# Minibinder variants against L-threonylcarbamoyladenylate synthase

The target was L-threonylcarbamoyladenylate synthase: MNEMIKEEIQKTVKVLKNGGVILYPTDTVWGLGCDALNARAVDKIYKIKKRQESKSLIILLNSFEALNEYVQKVPEIAEDLISSIEKPVTVIYDNARNLPRNVSAPDGTIAIRVVRDEFCKNLISALGHPLVSSSANISGEPTPLVFSQIAPDIINKVDYCVQLYHDQFNQAKASTIIRLFSNGDYKVIRD

The starting minibinder was: SVTLEDIQESLRQYADWYFKKYAKTLSAREAAAETVKVLRRVIQALHDVAVSNGMEDPAELLQRYQSFSDDELIYEFFSSLGYLKLLQ

Folding the sequences together gives this model.
């Protein structure tokens, strides 16, 4: 990882640790995010987005092993299922734990993506906590393909924009979404 | 990676959202004119990124859209949205 990226990660981590909201590149679209363990920062995300639904936000992890910290019982098929899917994949698990109540859904489910891109993996590693991820648009507005399409209203409300990859398209359009039940049954919500 | 269809769908989403937004306070023709201004900015931003990344097919498509007149952009992106009759 080059020194410019290391410095940007350290600057971004400082903002996150102070409860800031950031815009950052992800393995799908530009993300609006914060430290997932900071309930007040999570509230800021909901306010900026004007709450898309009464469902949980997506959190990003940097490894399959990290799932055990935040899901009470990770089904044995989880890693193989995710690894079989080439696109970025978000899985909705039962029995969220060790997360603020405003991160998980009222029914105790949690949407998690184990990221595959090096930037998010390194950012999460340096922060030491999961990241909240939501698309960088207000509900109903077009989803940006590039950084310059992000609405000024969002830019003006975040505490920091990661200064990398502004000259690139999103890495992917959207993730596959899978509901994975604690008994190991699953269904594809969005392919 | 970004496809031509992804670019076209994104531009349709911008046309739809901004036309509806502007039409709340402007006439349909004024709202269309304002929407075209947004489309030109988005087309330019996407073209810059396509060129900087050496993406020949996206850059070619976007360059073609840059050469469109206002009426051609309206026809291209409003026809599938059903807005053309509002401009008559």
């Amino acid at each position: 990882m080059n020194e410019m990226i290391k410095e940007e990660i350290q600057k971004t981590v400082k903002v996150l640790k102070n409860g800031g909201v950031i815009l950052y590149p992800t393995d799908t679209v530009w993300g609006l995010g914060c430290d997932a363990l900071n309930a007040r920062a999570v509230d800021k995300i909901y306010k900026i987005k004007k709450r898309q639904e009464s469902k949980s936000l997506i959190i990003l992890l940097n490894s399959f092993e990290a799932l055990n910290e935040y899901v009470q019982k990770v089904p044995e098929i989880a890693e193989d299922l995710i690894s079989s899917i080439e696109k970025p994949v978000t899985v909705i698990y039962d029995n969220a734990r060790n997360l603020p109540r405003n991160v998980s859904a009222p029914d105790g489910t949690i949407a998690i993506r184990v990221v595959r891109d090096e930037f998010c993996k390194n950012l999460i590693s340096a922060l030491g906590h999961p990241l909240v991820s939501s698309s960088a648009n207000i509900s109903g507005e077009p989803t940006p393909l590039v950084f310059s399409q992000i609405a000024p209203d969002i830019i003006n409300k975040v505490d920091y924009c990661v200064q990398l990859y502004h000259d690139q398209f999103n890495q992917a359009k959207a993730s596959t979404i899978i509901r994975l039940f604690s008994n190991g049954d699953y269904k594809v919500i969005r392919d | 990676s970004v496809t031509l269809e992804d670019i076209q769908e994104s531009l349709r989403q911008y046309a739809d959202w901004y036309f509806k937004k502007y039409a709340k306070t402007l006439s349909a023709r004024e709202a269309a004119a304002e929407t075209v201004k947004v489309l030109r900015r988005v087309i330019q931003a996407l073209h810059d990124v396509a060129v900087s990344n050496g993406m020949e097919d996206p850059a070619e498509l976007l360059q073609r859209y840059q050469s469109f007149s206002d009426d051609e952009l309206i026809y291209e992106f409003f026809s599938s949205l059903g807005y053309l009759k509002l401009l008559q």

Nothing here was measured at the bench; the structures and the effects on binding were all computed predictions.

1. The first design carried V49N, and it ranked far lower than the starting sequence, which remained the incumbent. Val49, on the binder's second helix, had nestled against the target's Val146, Asp167, Gln168 and Phe169. With asparagine there, the binder could not be placed reliably on the target. A polar amide was probably a poor match for that largely hydrophobic spot.

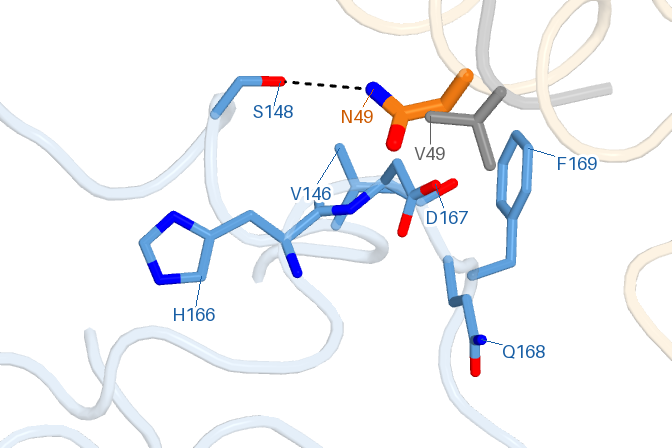
V49N is shown near target Val146, Asp167, Gln168 and Phe169, with the old side chain gray, the new one orange and the target's residues blue. The close-ups each come from a single predicted structure, whose polar contacts are dashed; a bond that most other predictions lack is treated as absent in the text.

2. L46W, also on the second helix, was predicted to be deleterious. The binder's Leu46 had rested on the target's Leu145, Val146 and Phe169. Tryptophan kept those partners and added target Gln149, which lost its contact with binder Tyr14, while binder Asp6 picked up target Ala172. The bulky double ring may have shifted the surrounding fit.

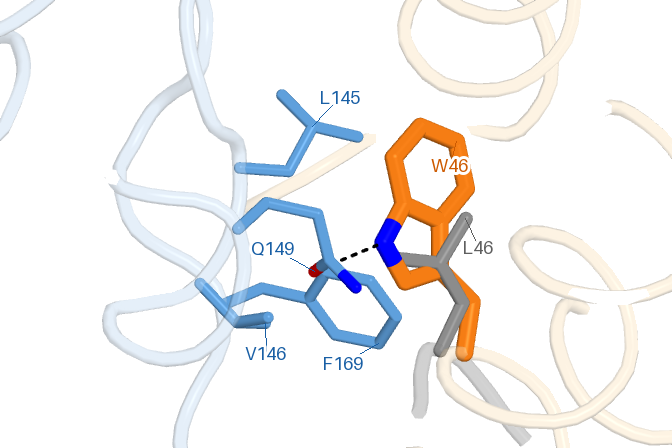
L46W is shown with target Leu145, Val146, Gln149 and Phe169.

3. S1T and Y14Q together gave a poorer predicted binder. Ser1, at the binder's tip, had only grazed target Gln171, and threonine found no lasting partner. On the first helix, Tyr14 had lain against target Pro142 and Gln149, whereas glutamine kept only the proline. Losing the aromatic ring seemed the likelier cause, although the mutations were not separated.

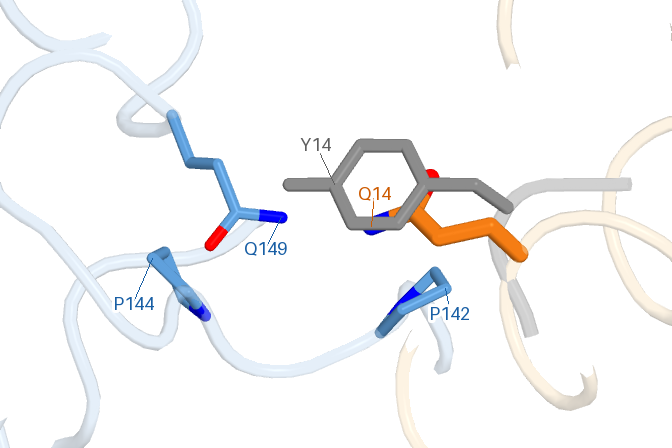
Y14Q appears beside target Pro142, Pro144 and Gln149.

4. Pairing I7F with V49F was expected to reduce affinity sharply. Ile7, on the binder's first helix, had just brushed target Leu145, while binder Val49 had sat among target Val146, Asp167, Gln168 and Phe169. No dependable arrangement of the complex emerged. Both replacements were hydrophobic, so crowding was a plausible explanation, but either ring could have been responsible.

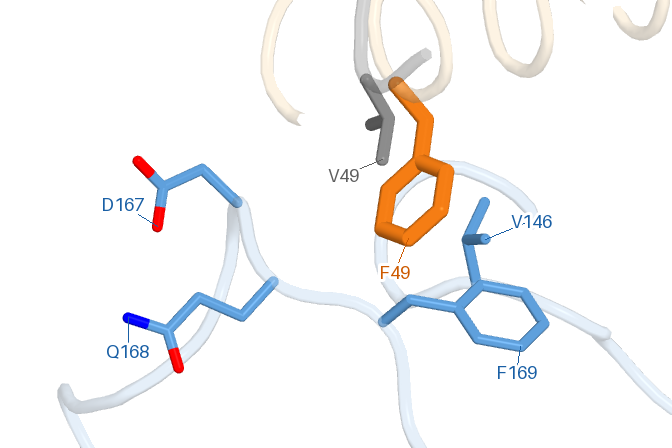
V49F is drawn with target Val146, Asp167, Gln168 and Phe169.

5. S1N was predicted to be neutral, and the incumbent stayed. Like serine, asparagine made only glancing contact with the target's Gln171. Exchanging small polar side chains at the end of the binder apparently mattered little.

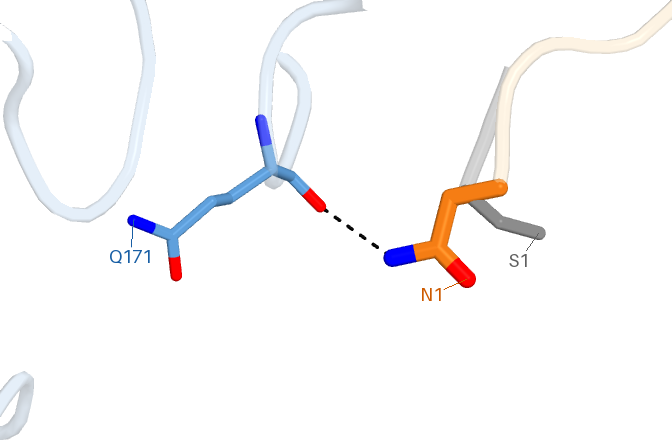
S1N is shown next to target Gln171.

6. The design with S10V ranked lower. Ser10, on the binder's first helix, had leaned against target Leu145, and valine did the same, so the contacts did not explain the result. Valine's branching close to the backbone may have suited this helical position less well.

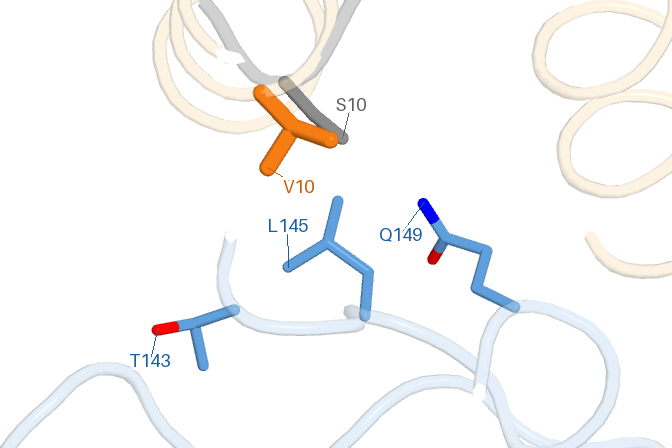
S10V appears with target Thr143, Leu145 and Gln149.

7. Y14R made a poorer predicted binder. Arginine still reached the target's Pro142 and Gln149, but the neighbouring binder residue Gln13 lost touch with that proline. Aromatic rings often stack well on proline, and a flexible, charged chain was probably an inadequate substitute.

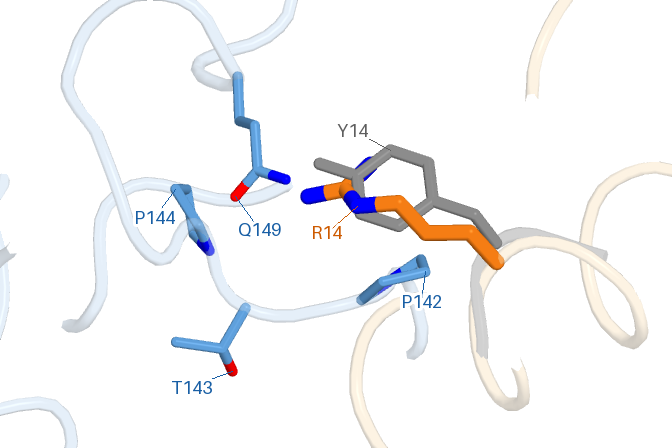
Y14R is shown with target Pro142, Thr143, Pro144 and Gln149.

8. The combination of L46V and N53H was predicted to be deleterious. Valine at binder position 46 kept target Phe169 and met Gln149, but gave up Leu145 and Val146. Farther along the second helix, histidine preserved Asn53's hydrogen bond to the backbone of target Asp167 and added contact with Gln168. The lost hydrophobic packing was a reasonable suspect, though neither mutation was tried alone.

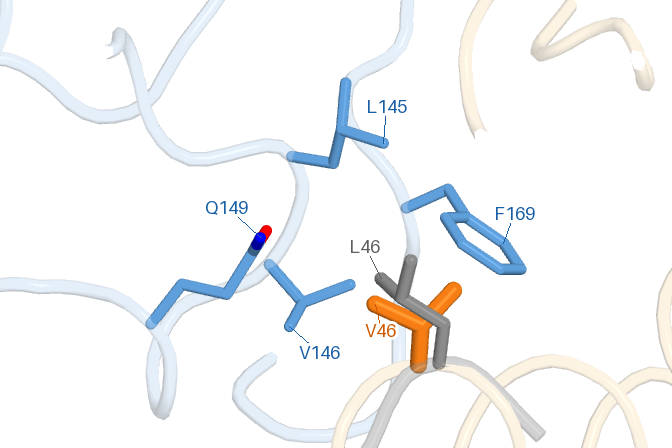
L46V is drawn among target Leu145, Val146, Gln149 and Phe169.

9. N53Q was expected to enhance affinity, and this design became the incumbent. The binder's Asn53 had hydrogen-bonded to the backbone of target Asp167. Glutamine, longer by a methylene, bonded instead to the backbone of target Phe169 and lay against Gln168. Meanwhile, binder Leu46 traded target Phe169 for Gln149. The extra reach presumably let the amide meet this loop more comfortably. N53Q was carried forward.

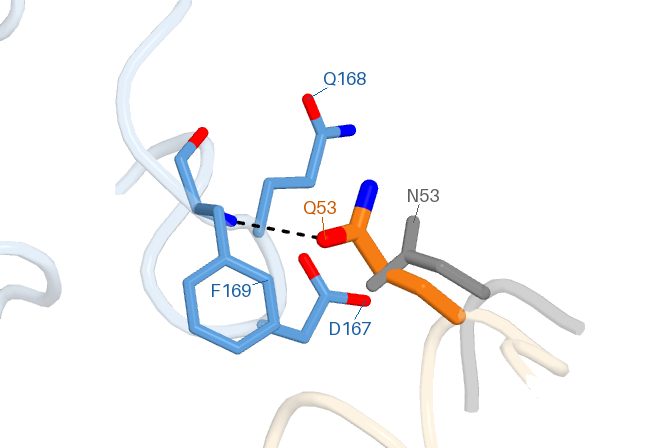
N53Q is shown with target Asp167, Gln168 and Phe169.

10. With I7W and Y14Q added, the design ranked far lower than the new incumbent. Binder Ile7 had been at the fringe of target Leu145, and binder Tyr14 had covered target Pro142 and Gln149. The variant had no trustworthy placement, so its contacts could not be read. Added bulk at one position and a lost ring at the other might both have contributed.

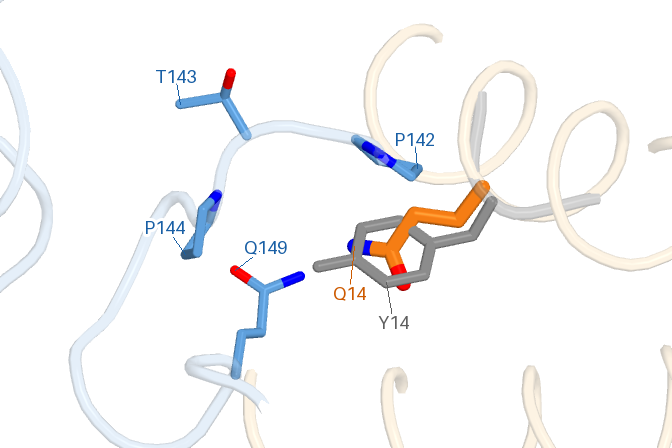
Y14Q, overlaid on the earlier design's pose, appears with target Pro142, Thr143, Pro144 and Gln149.

11. W17Y ranked about level with the incumbent and was not kept. Trp17, on the binder's first helix, had rested against target Glu141 and Pro142. Tyrosine held both and added a hydrogen bond to the glutamate, while binder Leu46 regained target Phe169. Either aromatic ring seemed adequate, and competition from water may have left the new bond worth little.

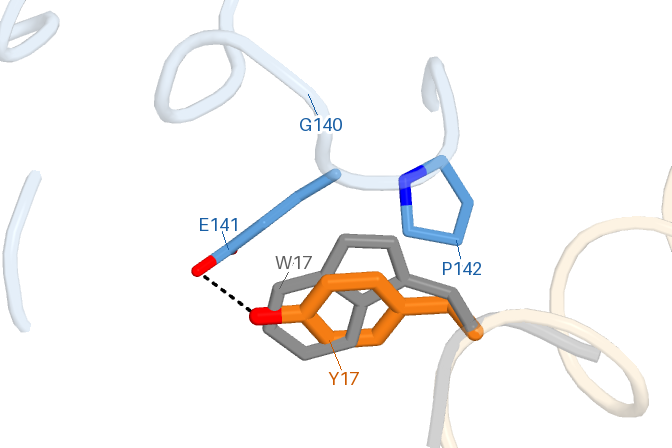
W17Y is drawn beside target Gly140, Glu141 and Pro142.

12. A50K was predicted to be strongly deleterious. Ala50, on the binder's second helix, had sat against target Phe169. Lysine touched it too, but binder Gln53 lost its hydrogen bond to that residue's backbone, and binder Leu46 shifted from target Gln149 to Phe169. A long, charged side chain probably disturbed a close approach that alanine's methyl had allowed.

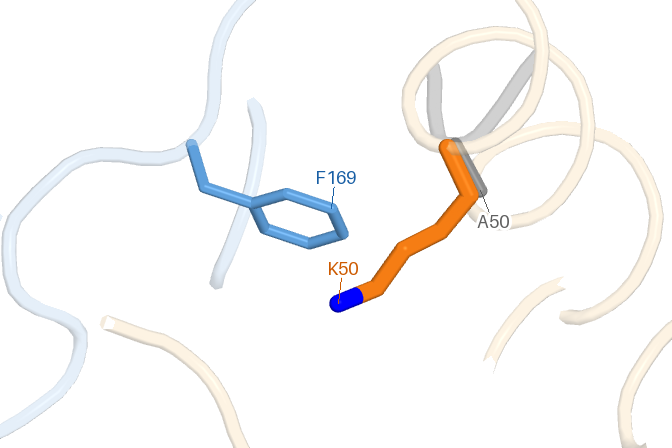
A50K is shown against target Phe169.

13. Y14H was expected to reduce affinity. Histidine stayed on the target's Pro142 but lacked tyrosine's contact with Gln149, and binder Leu46 also left target Gln149 for Phe169. A smaller, more polar ring apparently could not replace the broad face of tyrosine.

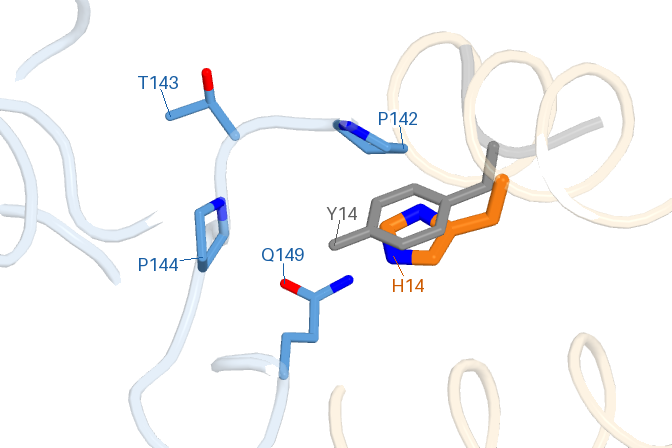
Y14H appears with target Pro142, Thr143, Pro144 and Gln149.

14. D6H with L46I produced a much poorer predicted binder. Asp6, on the binder's first helix, had formed a salt bridge with target Lys173, whereas histidine only skimmed that area. Isoleucine at binder position 46 touched target Gln149 and Phe169 but lost Leu145 and Val146, and binder Tyr14 parted from target Gln149. The charge pair and the hydrophobic packing disappeared together, so their costs could not be separated.

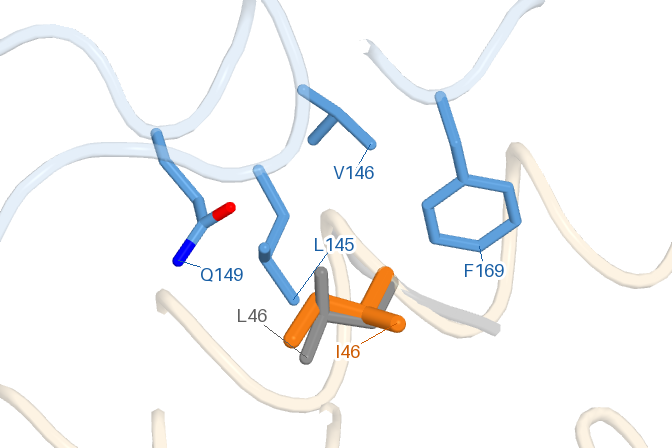
L46I is shown with target Leu145, Val146, Gln149 and Phe169.

15. The design carrying Y14N and S52D ranked lower. Asparagine kept only target Pro142, and the binder's Val42 and Leu46 also lost target Gln149. Ser52, on the second helix, had made only marginal contact with target Asp167 in the incumbent, and aspartate did likewise. The missing ring, repulsion between like charges, or both could have accounted for the drop.

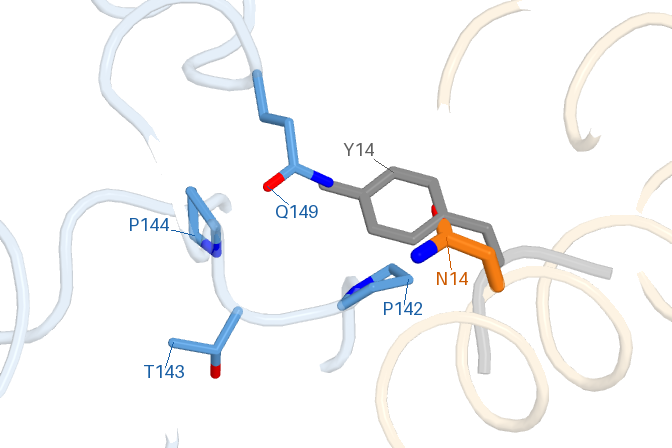
Y14N is drawn near target Pro142, Thr143, Pro144 and Gln149.

16. Y14R and W17Y together were expected to reduce affinity greatly. Both residues kept their packing partners, and hydrogen bonds formed from binder Arg14 to target Gln149, from binder Tyr17 to target Glu141, and between the backbones of binder Ser1 and target Gln171. However, binder Gln13 lost target Pro142, and binder Val42 and Leu46 lost target Gln149. The single mutations pointed toward arginine as the liability, without explaining the size of the fall.

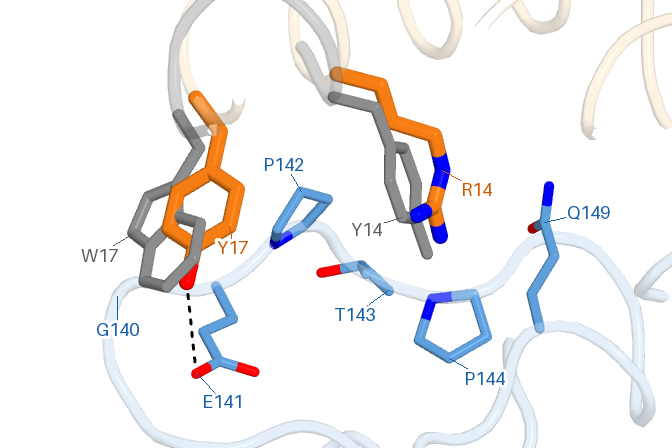
Y14R and W17Y are shown with target Glu141, Pro142, Pro144 and Gln149.

17. L46Y with S52K gave a better predicted binder, which replaced the incumbent. Tyr46 lay against the target's Leu145, Val146 and Phe169 and hydrogen-bonded to the Leu145 backbone. Lys52 formed a salt bridge with target Asp167, which serine had scarcely reached. Elsewhere, binder Ile7 met target Phe169, and the binder's Ser1 and Arg41 gained hydrogen bonds to target Gln171 and Gln149, respectively. In exchange, binder Gln13 lost target Pro142, and binder Tyr14 and Val42 lost target Gln149. The anchored ring and the complementary charge were both plausible contributors, but neither was isolated.

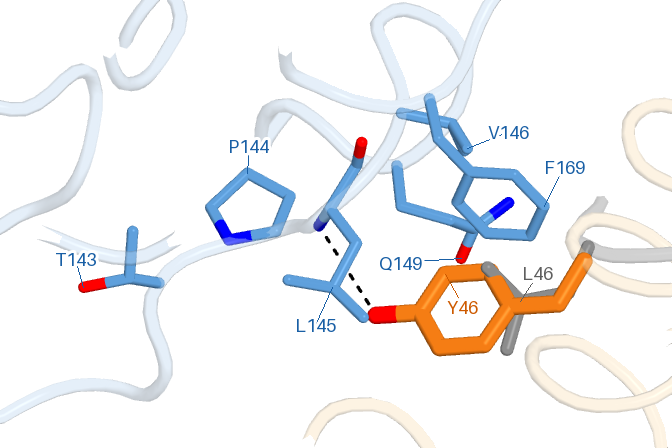
L46Y appears with target Leu145, Val146, Gln149 and Phe169.

The best design overall carried L46Y, S52K and N53Q. It ranked far higher than the start, and its interface was predicted with confidence.

Its sequence was: SVTLEDIQESLRQYADWYFKKYAKTLSAREAAAETVKVLRRVIQAYHDVAVKQGMEDPAELLQRYQSFSDDELIYEFFSSLGYLKLLQ

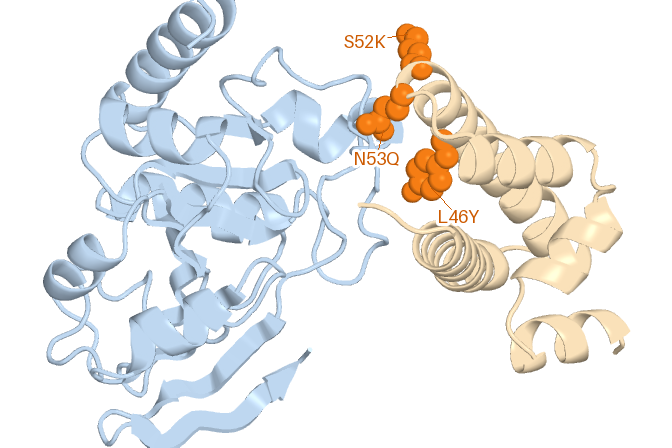
The whole final complex is shown with the target pale blue, the binder pale orange and the side chains that differ from the start as orange spheres.

So what did this target want from a binder? The predictions favored a second helix that covered the hydrophobic loop residues Leu145, Val146 and Phe169 of the target. On the binder, that meant a compact, nonpolar Val49, a small Ala50, and leucine or tyrosine at position 46. Beside these, they favored Gln53 reaching the target's backbone and Lys52 facing target Asp167, although Tyr46 and Lys52 were supported only as a pair. On the first helix, they favored keeping Tyr14 against target Pro142 and Ser10 against target Leu145, and accepted either tryptophan or tyrosine at position 17. Binder Asp6 remained beside target Lys173, though in the final complex it packed there without the salt bridge.

The predictions argued against asparagine at binder position 49, lysine at 50, tryptophan at 46 and valine at 10, and every design that replaced Tyr14 ranked lower. Large rings at 7 or 49, valine or isoleucine at 46, histidine at 6 and aspartate at 52 were also suspect, but only from paired mutations. Extra hydrogen bonds did not by themselves raise predicted affinity; the favored designs combined polar contacts with well-fitted hydrophobic packing.